User: The target is a MarR family winged helix-turn-helix transcriptional regulator from Clostridioides difficile.

Target sequence: MNSNSEEKLNDVFLQLMRIYFIRTHFYFDKLGLYHGQPQILFSLKMKDGQSQKELADKRKVKASTTTVMIKRMEKAGLVERKQDEKDQRVSRIFLTDKGLEICNKVEEFNKELERDFF

Starting nanobody, numbered sequentially: QVQLVESGGGLVQAGGSLRLSCAASGLTFDDYAMGWFRQAPGKEREFVAAITWLRSTFYADSVKGRFTISRDNSKNTQYLQMNSLKPEDTAVYYCAALGPRDPDTLEFEMYWGQGTQVTVSS

Computed backbone of the complex, before any changes:
Amino acid sequence: MNSNSEEKLNDVFLQLMRIYFIRTHFYFDKLGLYHGQPQILFSLKMKDGQSQKELADKRKVKASTTTVMIKRMEKAGLVERKQDEKDQRVSRIFLTDKGLEICNKVEEFNKELERDFF
Amino acid sequence: QVQLVESGGGLVQAGGSLRLSCAASGLTFDDYAMGWFRQAPGKEREFVAAITWLRSTFYADSVKGRFTISRDNSKNTQYLQMNSLKPEDTAVYYCAALGPRDPDTLEFEMYWGQGTQVTVSS
């Protein structure tokens, strides 16, 4: 009884989210973003200057995965690293103007996507 | 272990307001789409509202303009602000989360809370 109701509700919710993820995935590819990079960009937009540890802890993935991702984003000019003012052993990650511009483009696309869904 | 725990349900008079909360643990909250569903006695569970990780929101027609979904990623919590409540809103409200099982794959998994009762009296 509950499984049939959950399957119907799951189908509607899943279909909505699948279309959302597929369309945003294609848009991310158009912007040249790799898997995981949009999430880091928006985390930094909400709270800039996070450490690599803070970004890794929030995402529940291996620290090495986050390190590689940050290095790629730095090479692409999306973020920059600065030494923490109070603890020189800590690197802080900041959005560049290019990184913020990408965030703004994604937000604009997201508003258009919302209109298309309802 | 993933846990979704709802709170904030209760008894309220028609026209009143309630704010539901859903605290999540055991998942990377920032990566998940969050939602609310409800089930009235003798009826099938129905979609109420959802909010994506990019904060796009979606609402069932029956609640548009009255309900507002939001999320606070610093607290791993999502909220449903329910205004202008009607007796027809009486139901058990369930928190739901949908997201990737693994950030490197597109395999999705869905989790449910235990539900919280909302009763709207006339």
């Amino acid at each position: 009884m509950n499984s049939n109701s959950e399957e119907k509700l799951n189908d509607v919710f899943l279909q909505l989210m699948r279309i959302y993820f597929i369309r945003t995935h294609f848009y991310f590819d158009k912007l040249g973003l790799y898997h995981g990079q949009p999430q880091i960009l928006f985390s930094l937009k909400m709270k800039d200057g996070q450490s690599q540890k803070e970004l890794a802890d929030k995402r529940k993935v291996k620290a090495s995965t986050t390190t590689v991702m940050i290095k790629r984003m730095e090479k692409a000019g999306l973020v920059e690293r600065k030494q923490d003012e109070k603890d020189q052993r800590v690197s802080r990650i900041f959005l560049t103007d290019k990184g913020l511009e990408i965030c703004n483009k994604v937000e604009e696309f997201n508003k258009e996507l919302e209109r298309d869904f309802f | 272990q993933v846990q979704l725990v709802e709170s904030g349900g209760g008894l309220v008079q028609a026209g009143g307001s309630l704010r539901l909360s859903c605290a999540a643990s055991g998942l990377t909250f920032d990566d998940y789409a969050m939602g609310w569903f409800r089930q009235a006695p003798g009826k099938e569970r129905e979609f109420v509202a959802a909010i994506t990780w990019l904060r796009s929101t979606f609402y069932a027609d029956s609640v548009k303009g009255r309900f507002t979904i939001s999320r606070d990623n610093s607290k791993n919590t999502q909220y449903l602000q329910m205004n202008s409540l009607k007796p027809e809103d009486t139901a058990v409200y369930y928190c739901a989360a949908l997201g990737p099982r693994d950030p490197d794959t597109l395999e999705f998994e869905m989790y449910w809370g235990q539900g919280t009762q909302v009763t709207v009296s006339s």

Expert: Every structure and binding effect discussed here is a computed prediction rather than a measurement.

User: What happens if the binder takes D to W at position 30 and T to N at position 52?

Expert: The pair is predicted to be damaging, so the starting design remains the parent. Binder D30, in CDR1, forms a salt bridge with target K58, while T52, in CDR2, hydrogen bonds to target Y20. The variant cannot be placed reliably, and either substitution could be responsible.

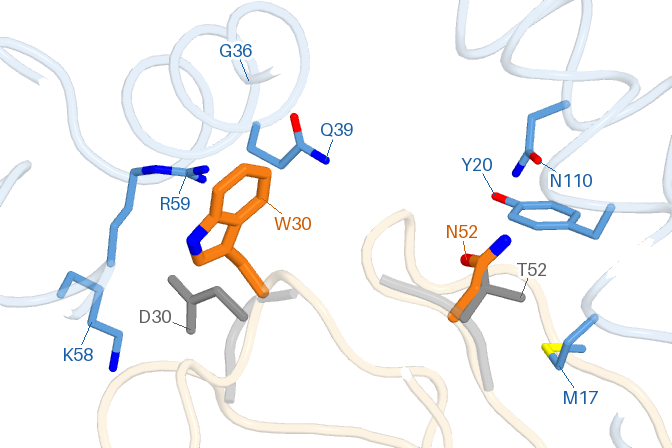
D to W at position 30 and T to N at position 52, overlaid on the parent's pose near target K58 and Y20, with old side chains gray, new ones orange and target residues blue. These views use one predicted model apiece and draw its polar contacts as dashes; the text counts only contacts that most of the models share.

User: What about D to I at position 30 with L to I at position 54?

Expert: Predicted affinity decreases sharply, and neither is kept. Isoleucine cannot replace binder D30's salt bridge, and its branching may fit poorly where binder L54 meets target F42, V106 and N110. With no dependable pose, both explanations are inferences.

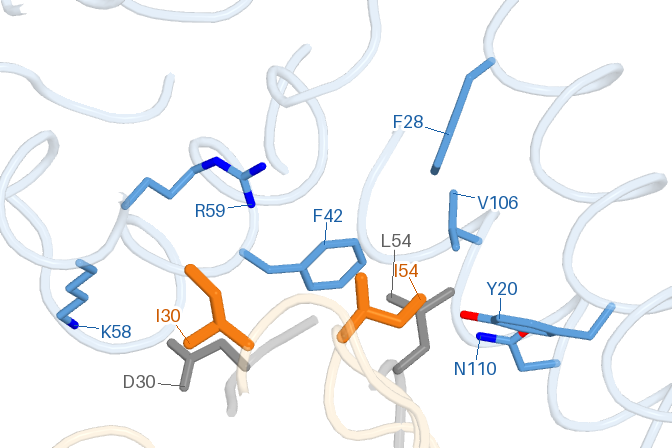
D to I at position 30 and L to I at position 54, with target K58, F42, V106 and N110.

User: And S to G at position 56?

Expert: This is expected to hurt, so serine stays. Binder S56, in CDR2, hydrogen bonds to target N110 and E114. Glycine lacks the hydroxyl, a plausible cause, although the variant's placement is uncertain.

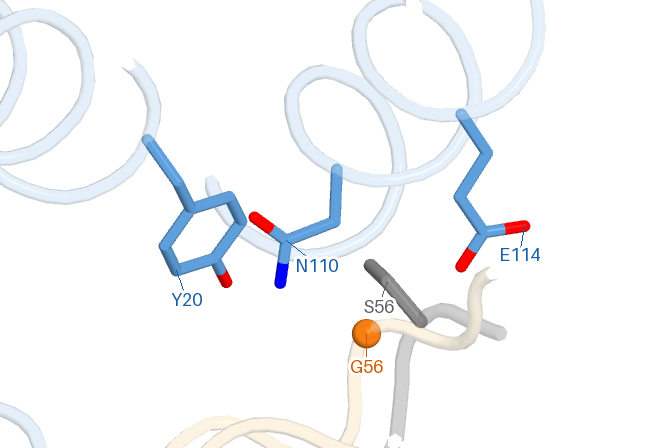
S to G at position 56, near target N110 and E114.

User: How do P to N at position 103 and M to I at position 110 fare?

Expert: They are predicted to diminish binding and are dropped. In the parent's CDR3, P103 only grazes target H35, and M110 has no consistent partner. The variant has no trustworthy pose, and these sparse contacts do not explain the loss.

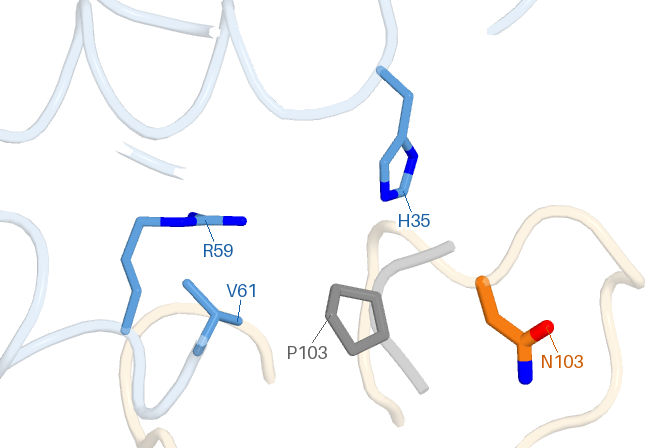
P to N at position 103, overlaid on the parent's pose near target H35.

User: What does D to E at position 31 do?

Expert: Predicted affinity increases greatly, and this variant becomes the parent. Binder D31, in CDR1, rests against target Q39 and forms a salt bridge with R59. Glutamate keeps both contacts and adds a hydrogen bond to target H35, probably because it reaches one methylene farther. Nearby, binder T28 gains a hydrogen bond to the backbone of target K60, and binder D30 gains a salt bridge with target R59.

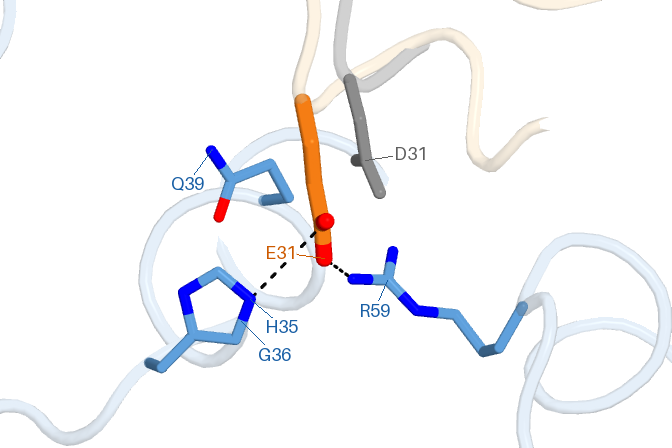
D to E at position 31, with target H35, Q39 and R59.

User: What about P to L at position 100 with M to K at position 110?

Expert: Together they are predicted to be advantageous, and both enter the parent. Binder L100 lies against target F21, as proline does. Binder K110 retains methionine's contact with target L14 but not F13. Elsewhere, binder L106 gains target F26, F108 gains target M17, and R45 gains a backbone hydrogen bond to target N10, while L54 and F58 lose target V106 and M17, respectively. CDR3 may settle better against the helix, but neither substitution can be credited alone.

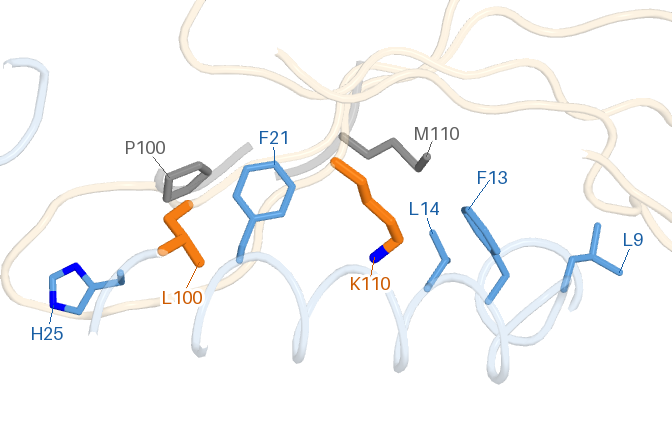
P to L at position 100 and M to K at position 110, with target F13, L14 and F21.

User: And P to Q at position 103?

Expert: It is predicted to be tolerated, with no clear gain, so the parent stands. Proline touches target H35, while glutamine touches and hydrogen bonds to both H25 and H35. The new bonds may only repay the cost of taking a polar group out of water.

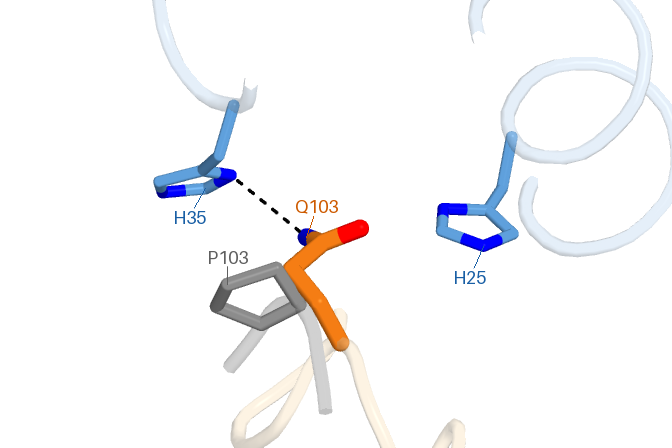
P to Q at position 103, with target H25 and H35.

User: What follows from E to D at position 31?

Expert: Predicted affinity decreases, so glutamate stays. Aspartate keeps the salt bridge with target R59 and hydrogen bonds to Q39, but the bond to H35 disappears, as does binder T28's bond to target K60. This supports the idea that reach matters alongside charge.

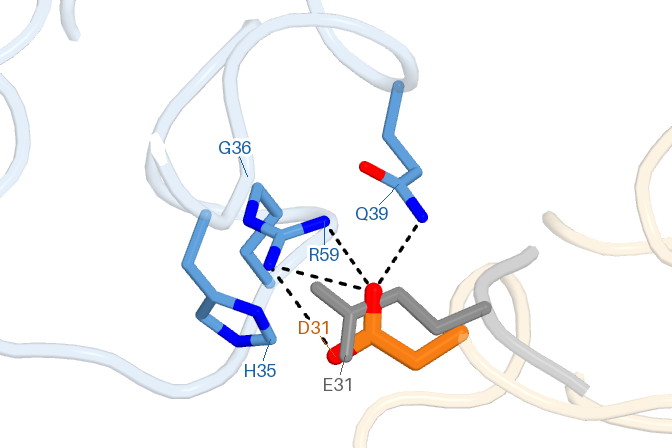
E to D at position 31, with target H35, Q39 and R59.

User: How about S to G at position 56 with L to V at position 100?

Expert: The combination is expected to hurt badly and is rejected. Binder G56 loses serine's hydrogen bonds to target N110 and E114, while V100 still meets target F21. The binder shifts, and its E31 loses contact with target Q39. Glycine is already unfavorable alone in the starting design, though valine may add to the cost.

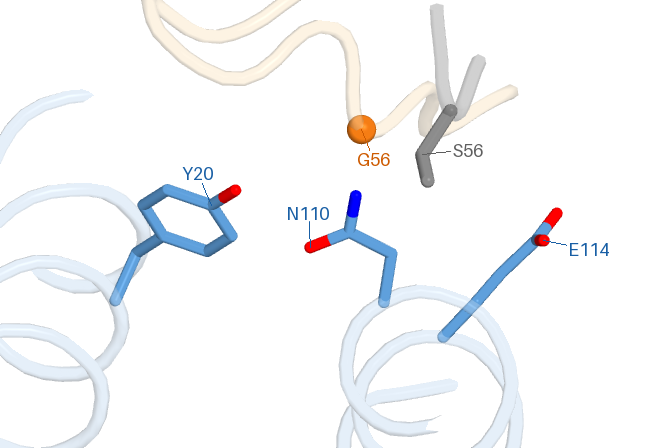
S to G at position 56, with target Y20, N110 and E114.

User: What does L to R at position 27 do?

Expert: It is predicted to be strongly damaging, and leucine stays. Binder L27, in CDR1, merely brushes target K60, and arginine finds no lasting partner. The hydrogen bonds from binder T28 and R45 to target K60 and N10 are lost. A positive charge near K60 may be unwelcome, but the direct contacts hardly explain so large an effect.

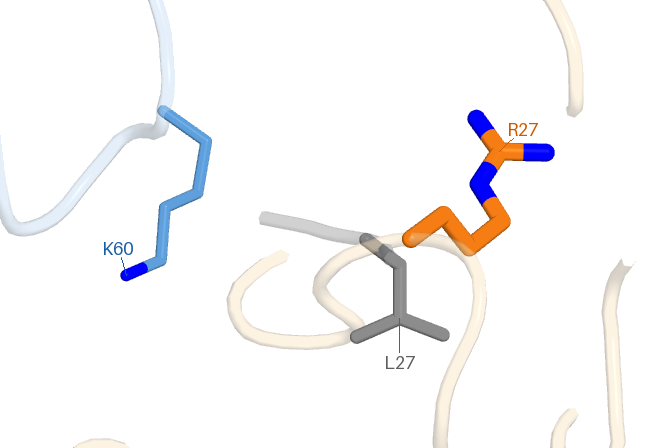
L to R at position 27, near target K60.

User: And D to N at position 102?

Expert: Predicted affinity is essentially unchanged, and the parent is retained. Neither residue at this CDR3 position consistently touches the target, so the charge seems dispensable. Binder R45 loses its bond to target N10 without evident cost.

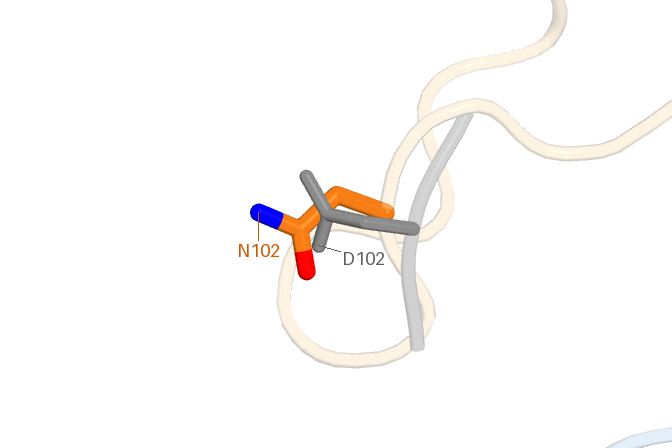
D to N at position 102, with no target residue close enough to draw.

User: What about E to K at position 31 with L to G at position 100?

Expert: These are predicted to diminish binding severely, and neither is adopted. Lysine puts a positive charge where binder E31 pairs with target R59, and glycine removes the side chain lying against target F21. Both could contribute, but no reliable pose is available to show how.

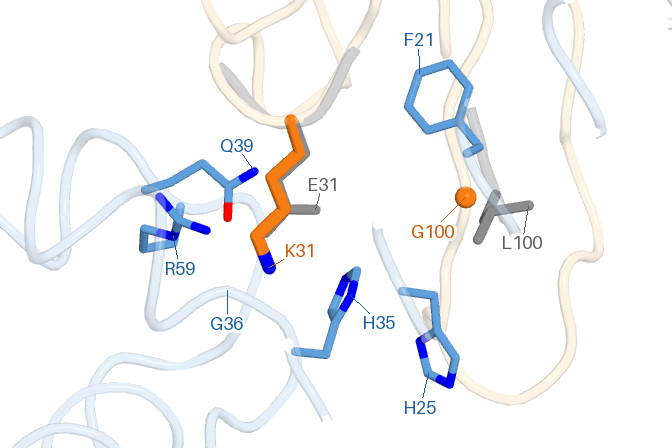
E to K at position 31 and L to G at position 100, overlaid on the parent's pose near target R59, H35 and F21.

User: How do E to L at position 31 and T to I at position 52 fare?

Expert: Predicted affinity decreases steeply, leaving the parent in place. Binder L31 touches target H35 and Q39 but cannot make glutamate's hydrogen bond or salt bridge. Binder I52 keeps target Y20 and adds M17, while L100 and L106 lose target F21 and F26. The added nonpolar contact apparently fails to cover these losses.

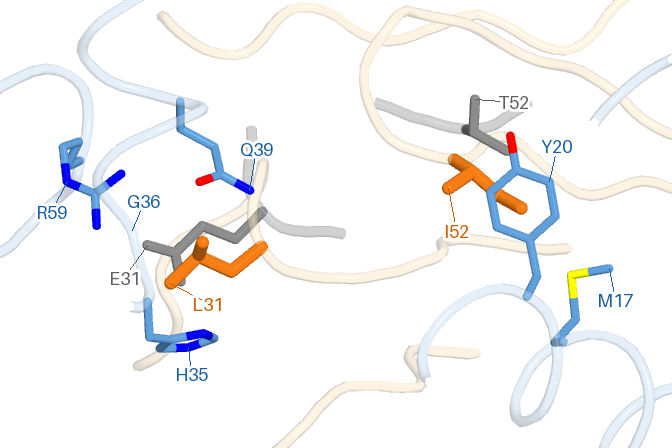
E to L at position 31 and T to I at position 52, with target H35, Q39, M17 and Y20.

User: And F to V at position 58?

Expert: This is expected to hurt greatly, so phenylalanine stays. Binder F58, in CDR2, sits against target F118. Valine touches both F118 and F13, yet binder T28 loses its bond to target K60, and L106 loses target F26. A large aromatic ring may seat the binder among these phenylalanines in a way valine cannot.

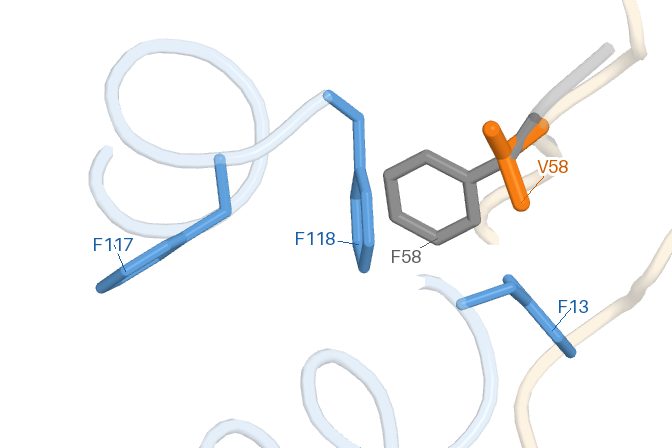
F to V at position 58, with target F13, F117 and F118.

User: What about L to Y at position 27 with E to Q at position 31?

Expert: The variant is predicted to be highly damaging and is discarded. Binder Y27 lacks leucine's faint contact with target K60. Binder Q31 still hydrogen bonds to target H35 but forms no salt bridge with R59. That suggests the charge matters, though position 27 is also sensitive on its own.

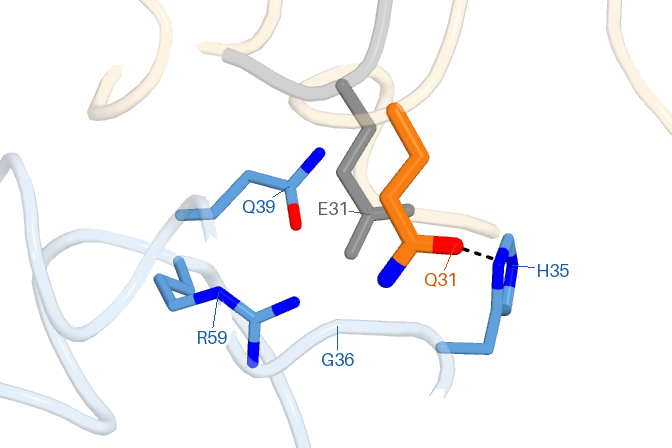
E to Q at position 31, with target H35, Q39 and R59.

User: What happens with G to L at position 26 and P to V at position 103?

Expert: Predicted affinity decreases, and neither is carried forward. Binder L26, like glycine, only skims target K60, while V103 moves from target H35 to H25. Binder T28 loses its bond to target K60, perhaps because leucine restricts the shape of CDR1.

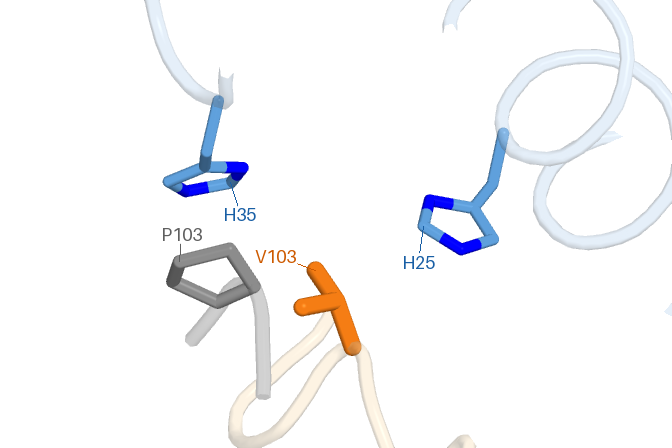
P to V at position 103, with target H25 and H35.

User: And Y to K at position 32 with F to W at position 108?

Expert: They are predicted to diminish binding substantially, so the parent stands. Binder position 32 has only a glancing contact with target F21 either way. Binder F108, in CDR3, lies across target L14, M17, R18 and F21, and tryptophan loses L14. Binder E31 also loses its salt bridge with target R59. The bulkier ring or the new charge beside E31 could be responsible.

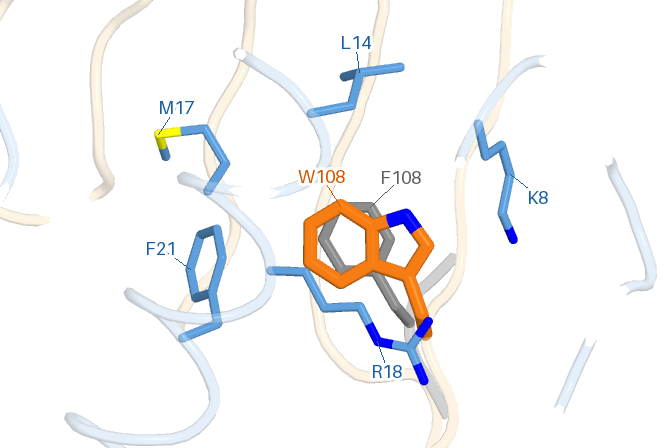
F to W at position 108, with target L14, M17, R18 and F21.

User: What does P to V at position 103 do alone?

Expert: It is predicted to be tolerated, but brings no gain and is not kept. Valine rests against target H35 as proline does. The earlier loss with this substitution therefore probably comes from G to L at position 26, alone or in combination.

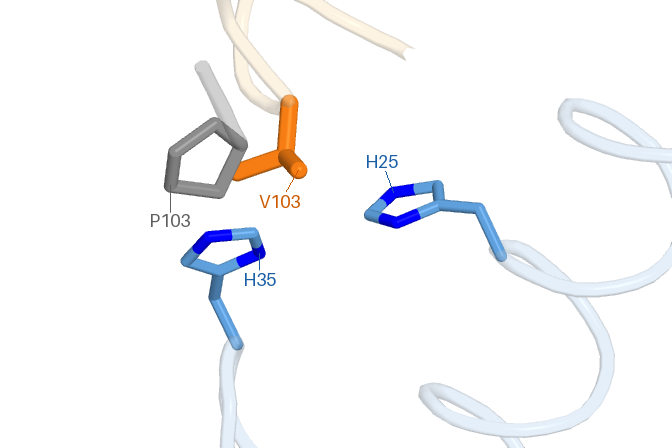
P to V at position 103 alone, with target H25 and H35.

User: How about E to K at position 31 with P to K at position 103?

Expert: This pair is expected to hurt severely and is rejected. Binder K31 loses glutamate's contacts with target H35, Q39 and R59, while K103 leaves target H35 and scarcely reaches H25. The binder shifts, its T28 and D30 losing contacts too. Repulsion from target R59 is a reasonable inference.

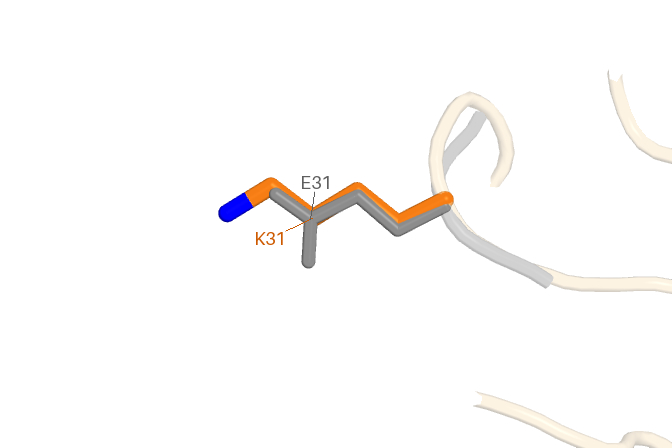
E to K at position 31, with the parent overlaid on the new pose and no target residue close enough to draw.

User: Which design is best overall, and what does this target want from a binder?

Expert: The best carries D to E at position 31, P to L at position 100 and M to K at position 110. Together they are predicted to boost binding greatly over the start, with a confidently modelled interface.

Final design: QVQLVESGGGLVQAGGSLRLSCAASGLTFDEYAMGWFRQAPGKEREFVAAITWLRSTFYADSVKGRFTISRDNSKNTQYLQMNSLKPEDTAVYYCAALGLRDPDTLEFEKYWGQGTQVTVSS

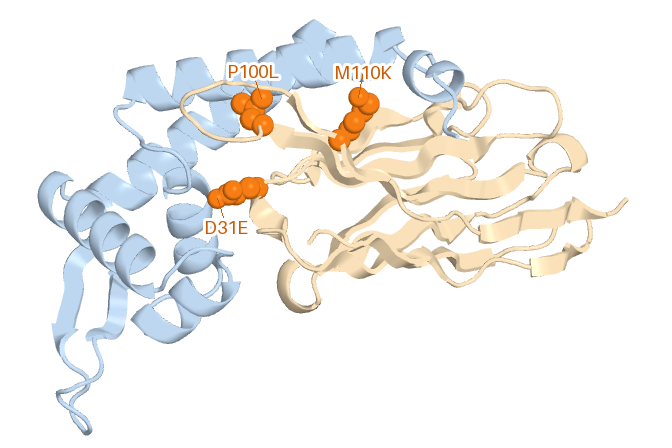
The whole final complex, with the target pale blue, the binder pale orange and side chains that differ from the start as orange spheres.

The predictions favor an acidic CDR1 facing target R59. Binder E31 has the clearest support, combining negative charge with the reach to bond to target H35. Binder D30 also pairs with R59, and T28 bonds to the backbone of target K60.

They also favor broad nonpolar coverage of the target's helices. In the binder's CDR2, aromatic F58 meets target F118, W53 and L54 meet target F42, and T52 touches target Y20, with polar S56 bonding to target N110 and E114. In CDR3, L98, L100, L106 and F108 cover the target face from L14 to F26, while framework F37 and F47 cover target F13. Several of these, including W53, are never varied, so their importance rests on contacts alone.

The predictions argue against shortening E31 or removing its charge, putting arginine at position 27, shrinking F58 to valine, replacing S56 with glycine and, probably, placing leucine at position 26. Binder positions 102 and 103 accept the single substitutions tried, but even extra hydrogen bonds at 103 bring no predicted gain.